Designing a nanobody against a winged helix-turn-helix protein

A loop phenylalanine, with a glutamate two positions away on either side, marks a mixed nonpolar and charged site on the target, a winged helix-turn-helix domain-containing protein from Eubacteriales.

Target sequence, possibly one domain of the protein: MCELTKNELKILYCLFRHPGEIVSRADMIDYLWDNEVFIDDNTLSVNITRIRSKLKEIGAENFIETKRGMGYRI

Starting nanobody (VHH): EVQLVESGGGLVQPGGSLRLSCAASDYFSSLIYLGWYRQAPGKGREFVAAILRGGRTVYADSVKGRFTISRDNSKNTVYLQMNSLRAEDTAVYYCAALEKVVGEYYYWGQGTQVTVSS

Predicted complex (target, then binder):
């Protein structure tokens, strides 16, 4: 798998804390800001796309589920 | 269906070490995510550590530098080496795995008790 960046790992960690639960985009951004990752809503979407692309390399394209209007779930 | 069996828990003094094992049934190589969670009495479940299929590891801040997750693909087993144990590490430790099949995301073990007390 292509190496995940520091920010990408922190995004995954946020989701790992809540397996099977929808984590809202707002809650994810709040968590990231508390952990010194200062991104906005558009940048979060870009990072999720990059994470999915890297996960596709290990057959895990569907690992992160987008729940439109709500957030993300693993 | 993946079955996960934890072992290696027990009673240990502060500063001590334990090594937890999680043996997975068939499909170990197809698992995207293998991780450890813990639940202390009266608290919610807390993420501890995970290892992704590609070998990348992730740790909760509370255990960084003290715990090490590793995997042995020839034995279909994931290990959690716990060093410098503290009273706050007392919990039931659960192994979890994720294969991302349609309709199912997680497999959980039965848990193994770790107790750190003087």
């Amino acid at each position: 798998m292509c190496e995940l960046t520091k920010n990408e790992l922190k995004i995954l960690y946020c989701l790992f804390r809540h397996p099977g639960e929808i984590v809202s985009r707002a809650d994810m951004i709040d968590y990231l800001w508390d952990n010194e990752v200062f991104i906005d809503d558009n940048t979060l979407s870009v990072n999720i796309t990059r994470i999915r692309s890297k996960l596709k390399e290990i057959g895990a394209e569907n690992f992160i589920e987008t729940k439109r209007g709500m957030g993300y779930r693993i | 269906e993946v079955q996960l069996v934890e072992s290696g828990g027990g009673l240990v003094q502060p500063g001590g070490s334990l090594r937890l094992s999680c043996a997975a049934s068939d499909y170990f190589s197809s698992l995207i995510y293998l991780g450890w969670y813990r639940q202390a009495p009266g608290k919610g479940r807390e993420f501890v550590a995970a290892i992704l299929r590609g070998g990348r590891t992730v740790y909760a801040d509370s255990v960084k530098g003290r715990f090490t997750i590793s995997r042995d693909n020839s034995k279909n087993t994931v290990y959690l080496q716990m060093n410098s144990l503290r009273a706050e590490d007392t919990a039931v430790y659960y192994c979890a795995a994720l294969e991302k099949v349609v309709g199912e995301y997680y497999y959980w073990g039965q848990g193994t008790q770790v107790t750190v007390s003087s």

All structures and binding outcomes here are computed predictions, not measurements. Numbering runs sequentially along each chain, not by an antibody scheme, and that target phenylalanine is Phe63. Every change is made to the binder, and each step is compared with the working design, the best so far.

1. The starting nanobody has no reliable pose, so its contacts are unknown. What does K100L, in CDR3, do? Result: It ranks worse and is dropped. The pose remains uncertain, so no contact can explain the cost of trading lysine for leucine.

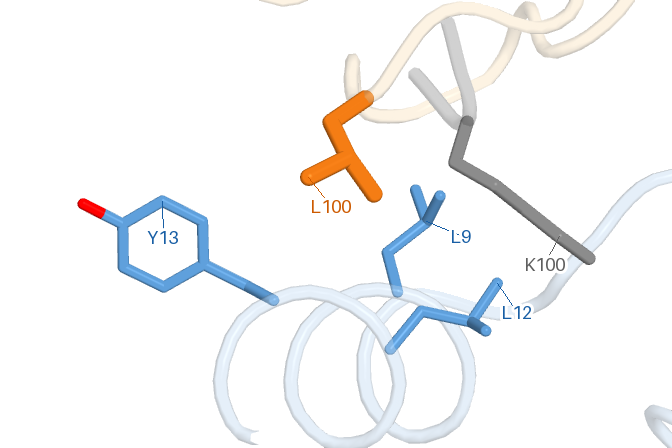
K100L with the old binder laid onto the new pose, the old side chain gray, the new one orange, and target Leu9, Leu12 and Tyr13 blue. Each close-up shows one of several predicted models, with close polar atoms joined by dashes; the text follows the consensus of the predictions, so the two can differ.

2. With contacts still unknown, how do Y33Q in CDR1, L52I in CDR2 and Y106G in CDR3 fare together? Result: The trio underperforms in silico, and the start remains the working design. Removing two aromatic rings may cost useful packing surface, but there is still no trustworthy pose to check.

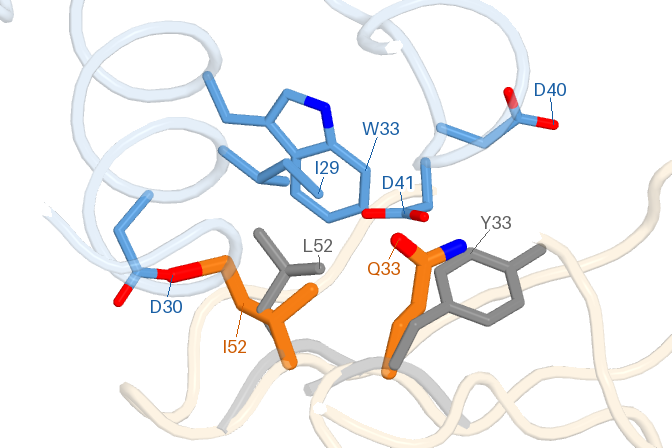
L52I and Y33Q, with the old binder laid onto the new pose and target Ile29, Trp33 and Asp40 drawn.

3. Binder Arg56, in CDR2, has no known partner either. What follows from R56I alone? Result: The predicted effect is positive, and the change is kept. The binder now settles into a pose with Ile56 against target Leu4. A compact nonpolar side chain probably suits that leucine better than a long, charged one.

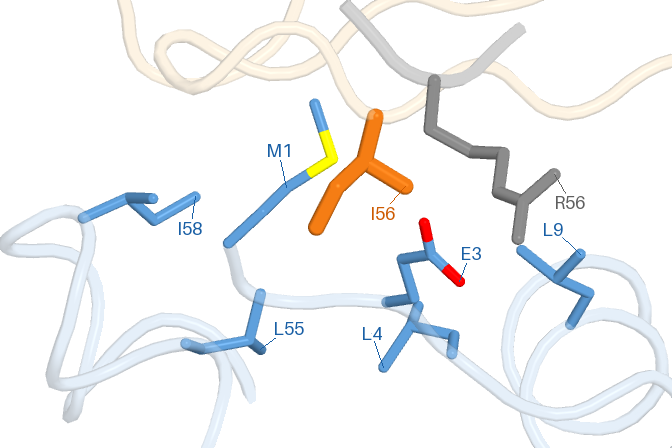
R56I with target Leu4, Leu9, Leu55 and Ile58.

4. Binder Ile32 rests on target Phe63, and Leu52 on target Phe16 and Phe63. Binder Tyr106 lies against target Gly20 and Ile74, hydrogen bonding to the latter's backbone. What do I32Q, L52A and Y106F do? Result: The variant ranks far worse and is discarded. It has no dependable pose. Thinning the nonpolar cover over the two phenylalanines is a plausible cause, though the lost tyrosine hydroxyl could also matter.

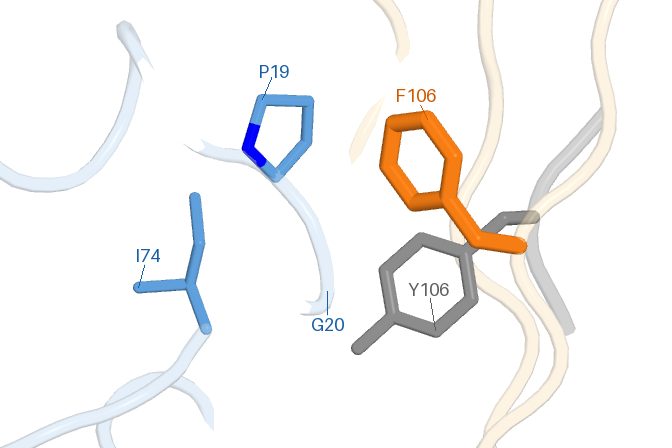
Y106F with target Pro19, Gly20 and Ile74.

5. Binder Leu52 touches both target phenylalanines, while Lys100 contacts target Phe63, bonds to its backbone and pairs with target Glu65. In CDR3, Glu104 forms a salt bridge with target Arg73 but sits near the like charge of Glu65. How do L52I, K100L and E104R fare? Result: They are predicted to strengthen binding, and all carry forward. Ile52 keeps both phenylalanines, Leu100 meets target Asn62, and binder Tyr33 gains target Ile74. Arg104 hydrogen bonds to the target backbone at Asn62 and Phe63, lies along Glu65 and Ile74, and forms a salt bridge with Glu65. These gains may outweigh its repulsion from Arg73, although no change is isolated.

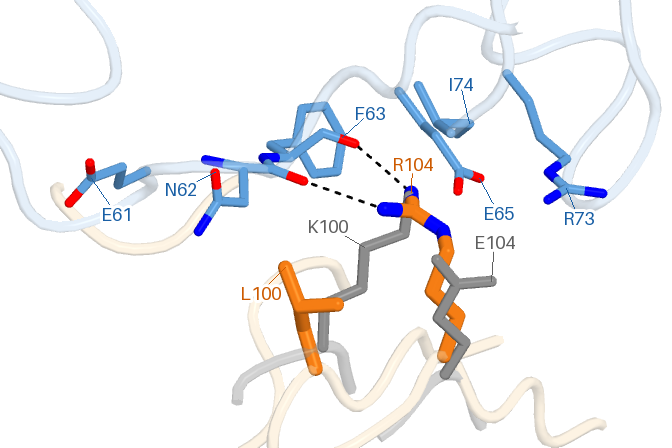
E104R and K100L with target Asn62, Phe63, Glu65 and Arg73.

6. In CDR3, Leu98 contacts target Phe63, Leu100 target Asn62, and Tyr106 target Gly20 and Ile74. What comes of L98I, L100V and Y106M? Result: The ranking is essentially unchanged, so the working design stays. Ile98 shifts to target Ile74, Val100 only grazes target Glu61 and Asn62, and Met106 meets target Pro19 without the backbone bond. The new packing may offset the losses.

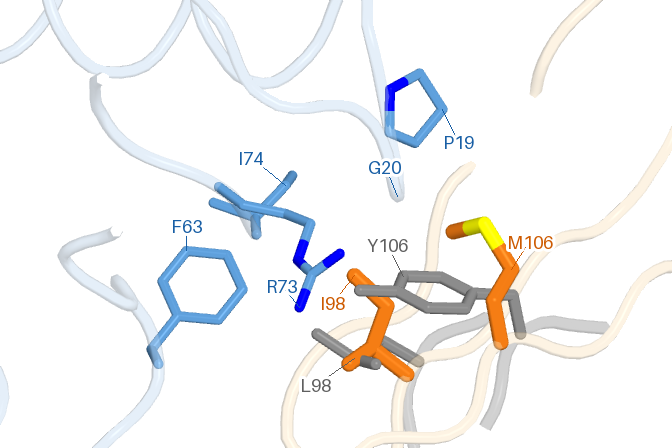
Y106M and L98I with target Pro19, Phe63 and Ile74.

7. Binder Ile52 covers the two phenylalanines, Leu100 touches target Asn62, and Arg104 holds the target's loop backbone and Glu65. What is the effect of I52L, L100K and R104G? Result: The predicted effect is strongly negative, and none is kept. Leu52 still reaches both rings, but Lys100 and Gly104 make no lasting contact. Binder Tyr33 loses target Ile74, while Tyr106 gains target Pro19. Losing the arginine's network is the likeliest cause.

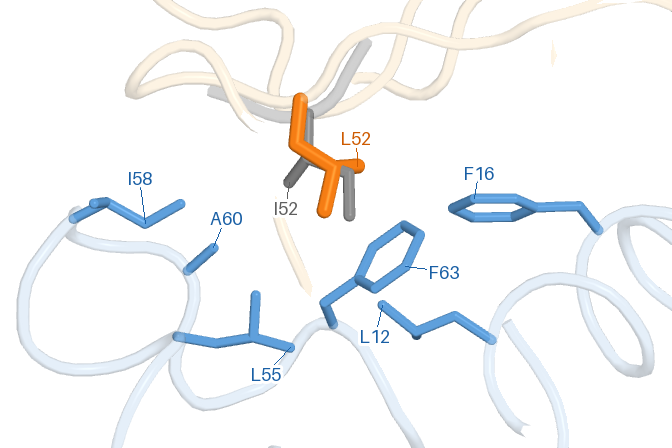
I52L with target Phe16, Leu55 and Phe63.

8. In CDR1, Ile32 sits against target Ala60 and Phe63, while Glu99 in CDR3 has no stable partner. How do I32S and E99L perform? Result: The pair outperforms the working design in silico and is adopted. Ser32 retains only Phe63, Leu99 finds no partner, and binder Tyr33 loses target Ile74. The contacts do not explain this gain.

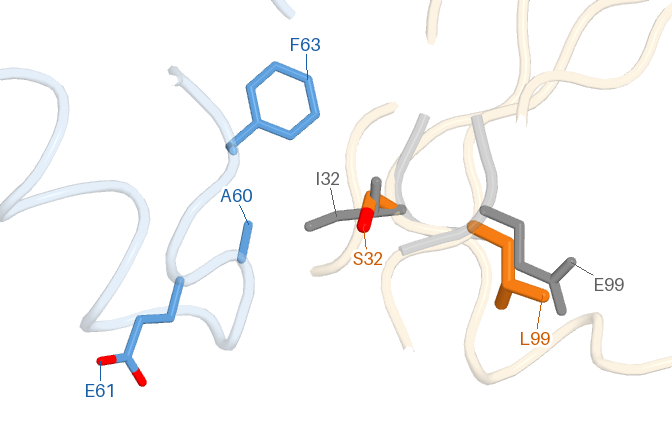
I32S and E99L with target Ala60, Glu61 and Phe63.

9. Binder Ser32 touches target Phe63, Gly54 in CDR2 skims target Ile58, and Tyr106 holds target Gly20 and Ile74. What do S32D, G54D and Y106W bring? Result: The predicted effect is about neutral, and they are set aside. Asp32 only brushes the target, and Asp54 has no steady partner. Trp106 keeps the tyrosine's contacts and adds target Pro19, while binder Arg53 gains target Ala60, perhaps balancing the losses.

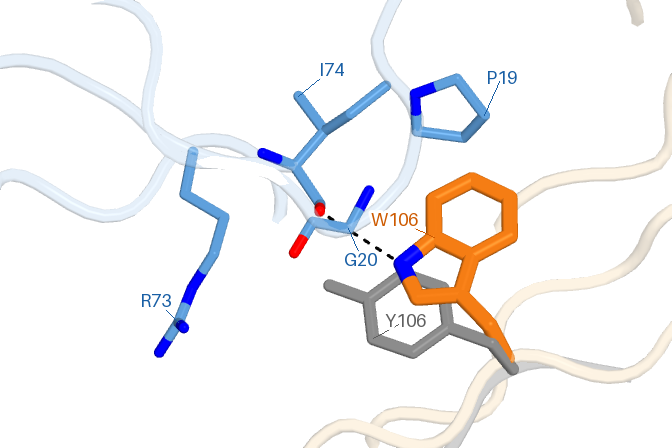
Y106W with target Pro19, Gly20 and Ile74.

10. In CDR2, Arg53 brushes target Ile58, Gly59 and Ala60, and binder Tyr59 just reaches target Tyr13. Binder Arg104 has its backbone bonds and salt bridge. What happens with R53K, Y59F and R104G? Result: They are predicted to weaken binding greatly and are dropped. Lys53 stays marginal, and Phe59 and Gly104 lose touch, though binder Tyr106 gains target Pro19. The other two changes are conservative and step 7 shares R104G, so the missing arginine is probably responsible.

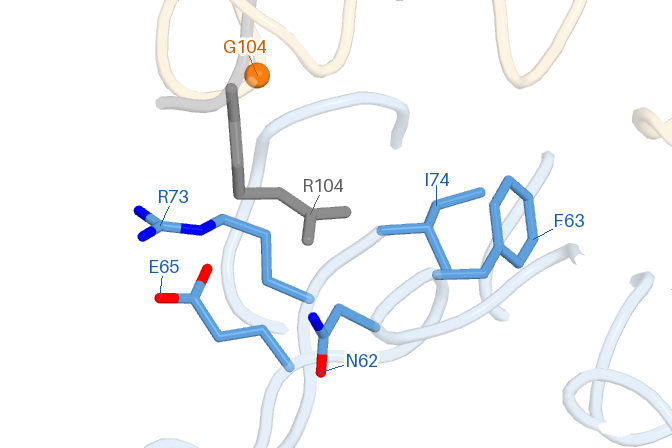
R104G with target Asn62, Phe63, Glu65 and Ile74.

11. Binder Ser32 meets target Phe63, Thr57 in CDR2 grazes target Leu9, and Leu100 rests on target Asn62. Where do S32G, T57S and L100M rank? Result: They rank about level with the working design, which stands. Gly32 nearly loses Phe63, Ser57 still grazes Leu9, and Met100 reaches both Asn62 and Phe63. Packing on the phenylalanine may simply pass from one binder loop to another.

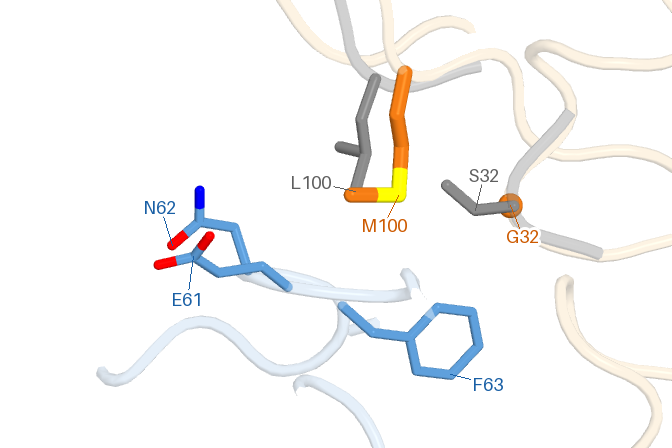
L100M and S32G with target Glu61, Asn62 and Phe63.

12. Binder Arg53 and Gly54 lie at the fringe of target Ile58, and Leu100 contacts target Asn62. What do R53T, G54L and L100Q do? Result: This set ranks worse and is not kept. Thr53 and Gln100 hydrogen bond to the target backbone at Ile58 and Asn62 respectively, binder Ile52 gains Ile58, and Leu54 has no lasting contact. The added contacts do not explain the decline, though hydrogen bonds need not repay the cost of taking polar groups out of water.

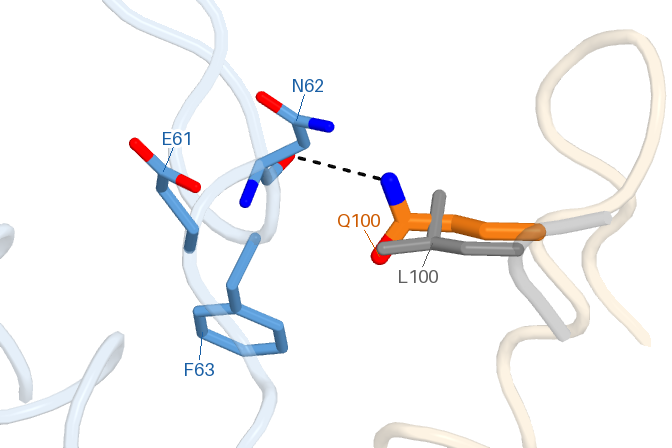
L100Q with target Glu61, Asn62 and Phe63.

13. Neither Leu31 in CDR1 nor Gly103 in CDR3 touches the target consistently. How do L31I and G103P fare? Result: The pair underperforms by a wide margin in silico and is discarded. Neither new residue gains a contact, and binder Arg104 is no longer close to target Arg73. Contacts do not account for the drop, but proline may forbid a loop shape that glycine allows.

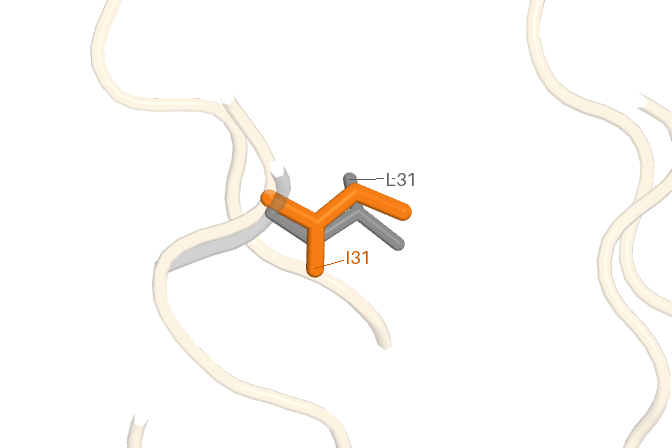
L31I, with no target residue near enough to draw.

14. Binder Leu31 has no regular partner, Ser32 touches target Phe63, and Leu100 touches target Asn62. What follows from L31I, S32L and L100K? Result: Predicted binding hardly moves, and the working design is retained. Leu32 keeps Phe63, while Ile31 and Lys100 make no stable contact. Since L31I is tolerated here, the proline becomes the likelier culprit in step 13.

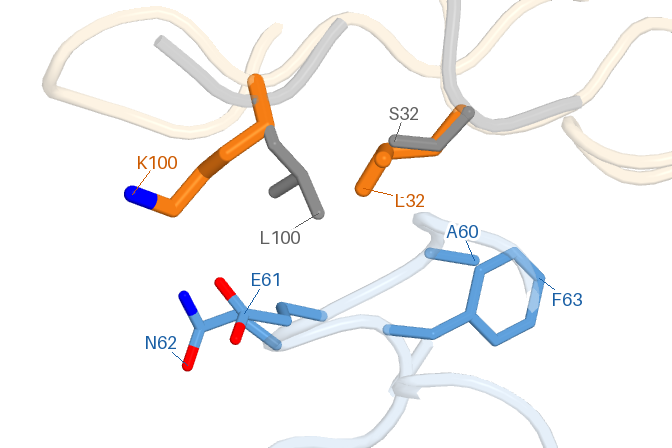
S32L and L100K with target Ala60, Asn62 and Phe63.

15. Leu34 in CDR1 and Val101 in CDR3 lack steady contacts, while binder Tyr106 lies on target Gly20 and Ile74. What is the effect of L34M, V101S and Y106R? Result: The variant ranks better and becomes the working design. Arg106 keeps Gly20 and the backbone bond to Ile74, and sits near target Arg73, a repulsion that binder Arg104 now sheds. Met34 and Ser101 find no partners, but framework Tyr37 gains packing against target Phe16. A small reseating of the binder may underlie the gain, which cannot be assigned to one change.

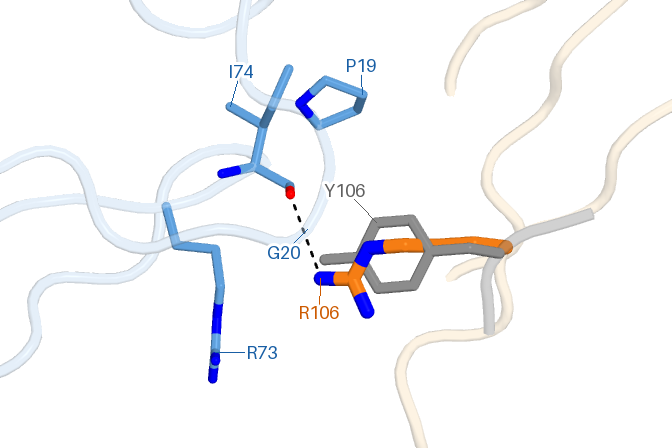
Y106R with target Gly20, Arg73 and Ile74.

16. Binder Leu99 has no consistent contact, and Arg106 touches target Gly20 and bonds to the backbone of target Ile74. How do L99R and R106P perform? Result: The predicted effect is sharply negative, so both are rejected. Arg99 finds no partner, and Pro106 only skims target Pro19 and Gly20. Binder Tyr37 and Leu98 lose their packing on the phenylalanines, while binder Phe47 meets target Arg17 and Arg104 presses against target Arg73. Proline cannot donate a hydrogen bond and may also distort CDR3, though Arg99 could share the blame.

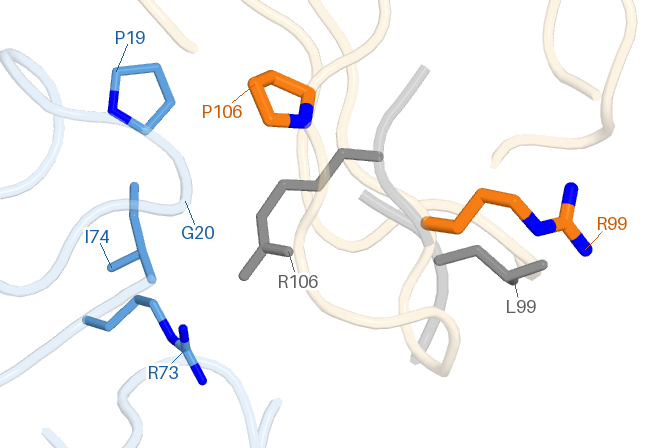
R106P and L99R with target Pro19, Gly20, Arg73 and Ile74.

17. Binder Gly54 makes only glancing contact with target Ile58. What does G54V alone do? Result: It performs about the same in silico and is not adopted. Val54 has no stable contact, although binder Ile52 and Arg53 now lean on Ile58. A side chain here appears to add little.

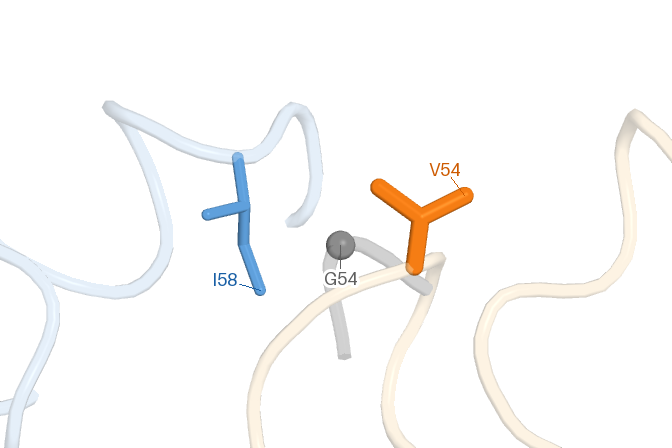
G54V with target Ile58.

The best design overall comes from step 15 and carries I32S, L34M, L52I, R56I, E99L, K100L, V101S, E104R and Y106R. It ranks far better than the start, and its interface is predicted with confidence.

Final sequence: EVQLVESGGGLVQPGGSLRLSCAASDYFSSLSYMGWYRQAPGKGREFVAAIIRGGITVYADSVKGRFTISRDNSKNTVYLQMNSLRAEDTAVYYCAALLLSVGRYRYWGQGTQVTVSS

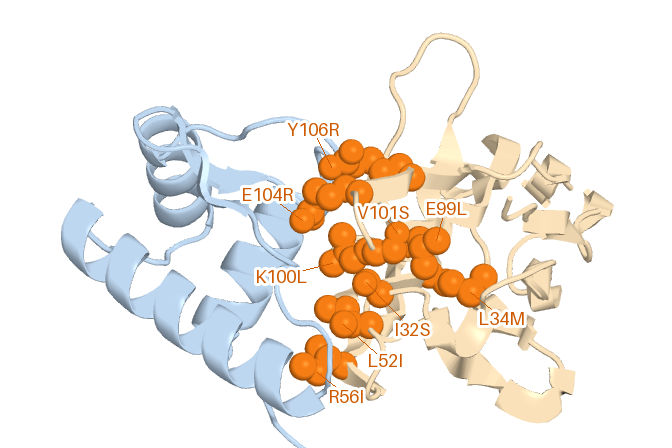
The whole final complex, with the target pale blue, the binder pale orange, and side chains that differ from the start as orange spheres.

The predictions favor a nonpolar face over target Phe16 and Phe63. Binder Tyr33 and Ile52 span both rings, with binder Tyr37, Phe47, Ala50 and Val58 around Phe16, and Ser32 and Leu98 on Phe63. At the edges, binder Phe47, Val58 and Ala60 cover target Tyr13, and binder Tyr37 and Trp108 meet target Pro19. Most of these positions are never varied, so their roles rest on the modelled structure. Isoleucine at binder position 56, beside target Leu4 and Ile58, is the one gain traced to a single change.

In CDR3, the predictions favor arginine at 104, reaching target Glu65 and the backbone of target Asn62 and Phe63. Binder position 106 accepts several large side chains, with tyrosine, tryptophan and arginine all bonding to the backbone of target Ile74. Binder positions 32 and 100 are fairly permissive. The changes to avoid, each seen only in combination with others, are glycine at 104, proline at 103 or 106, and shrinking position 52 to alanine.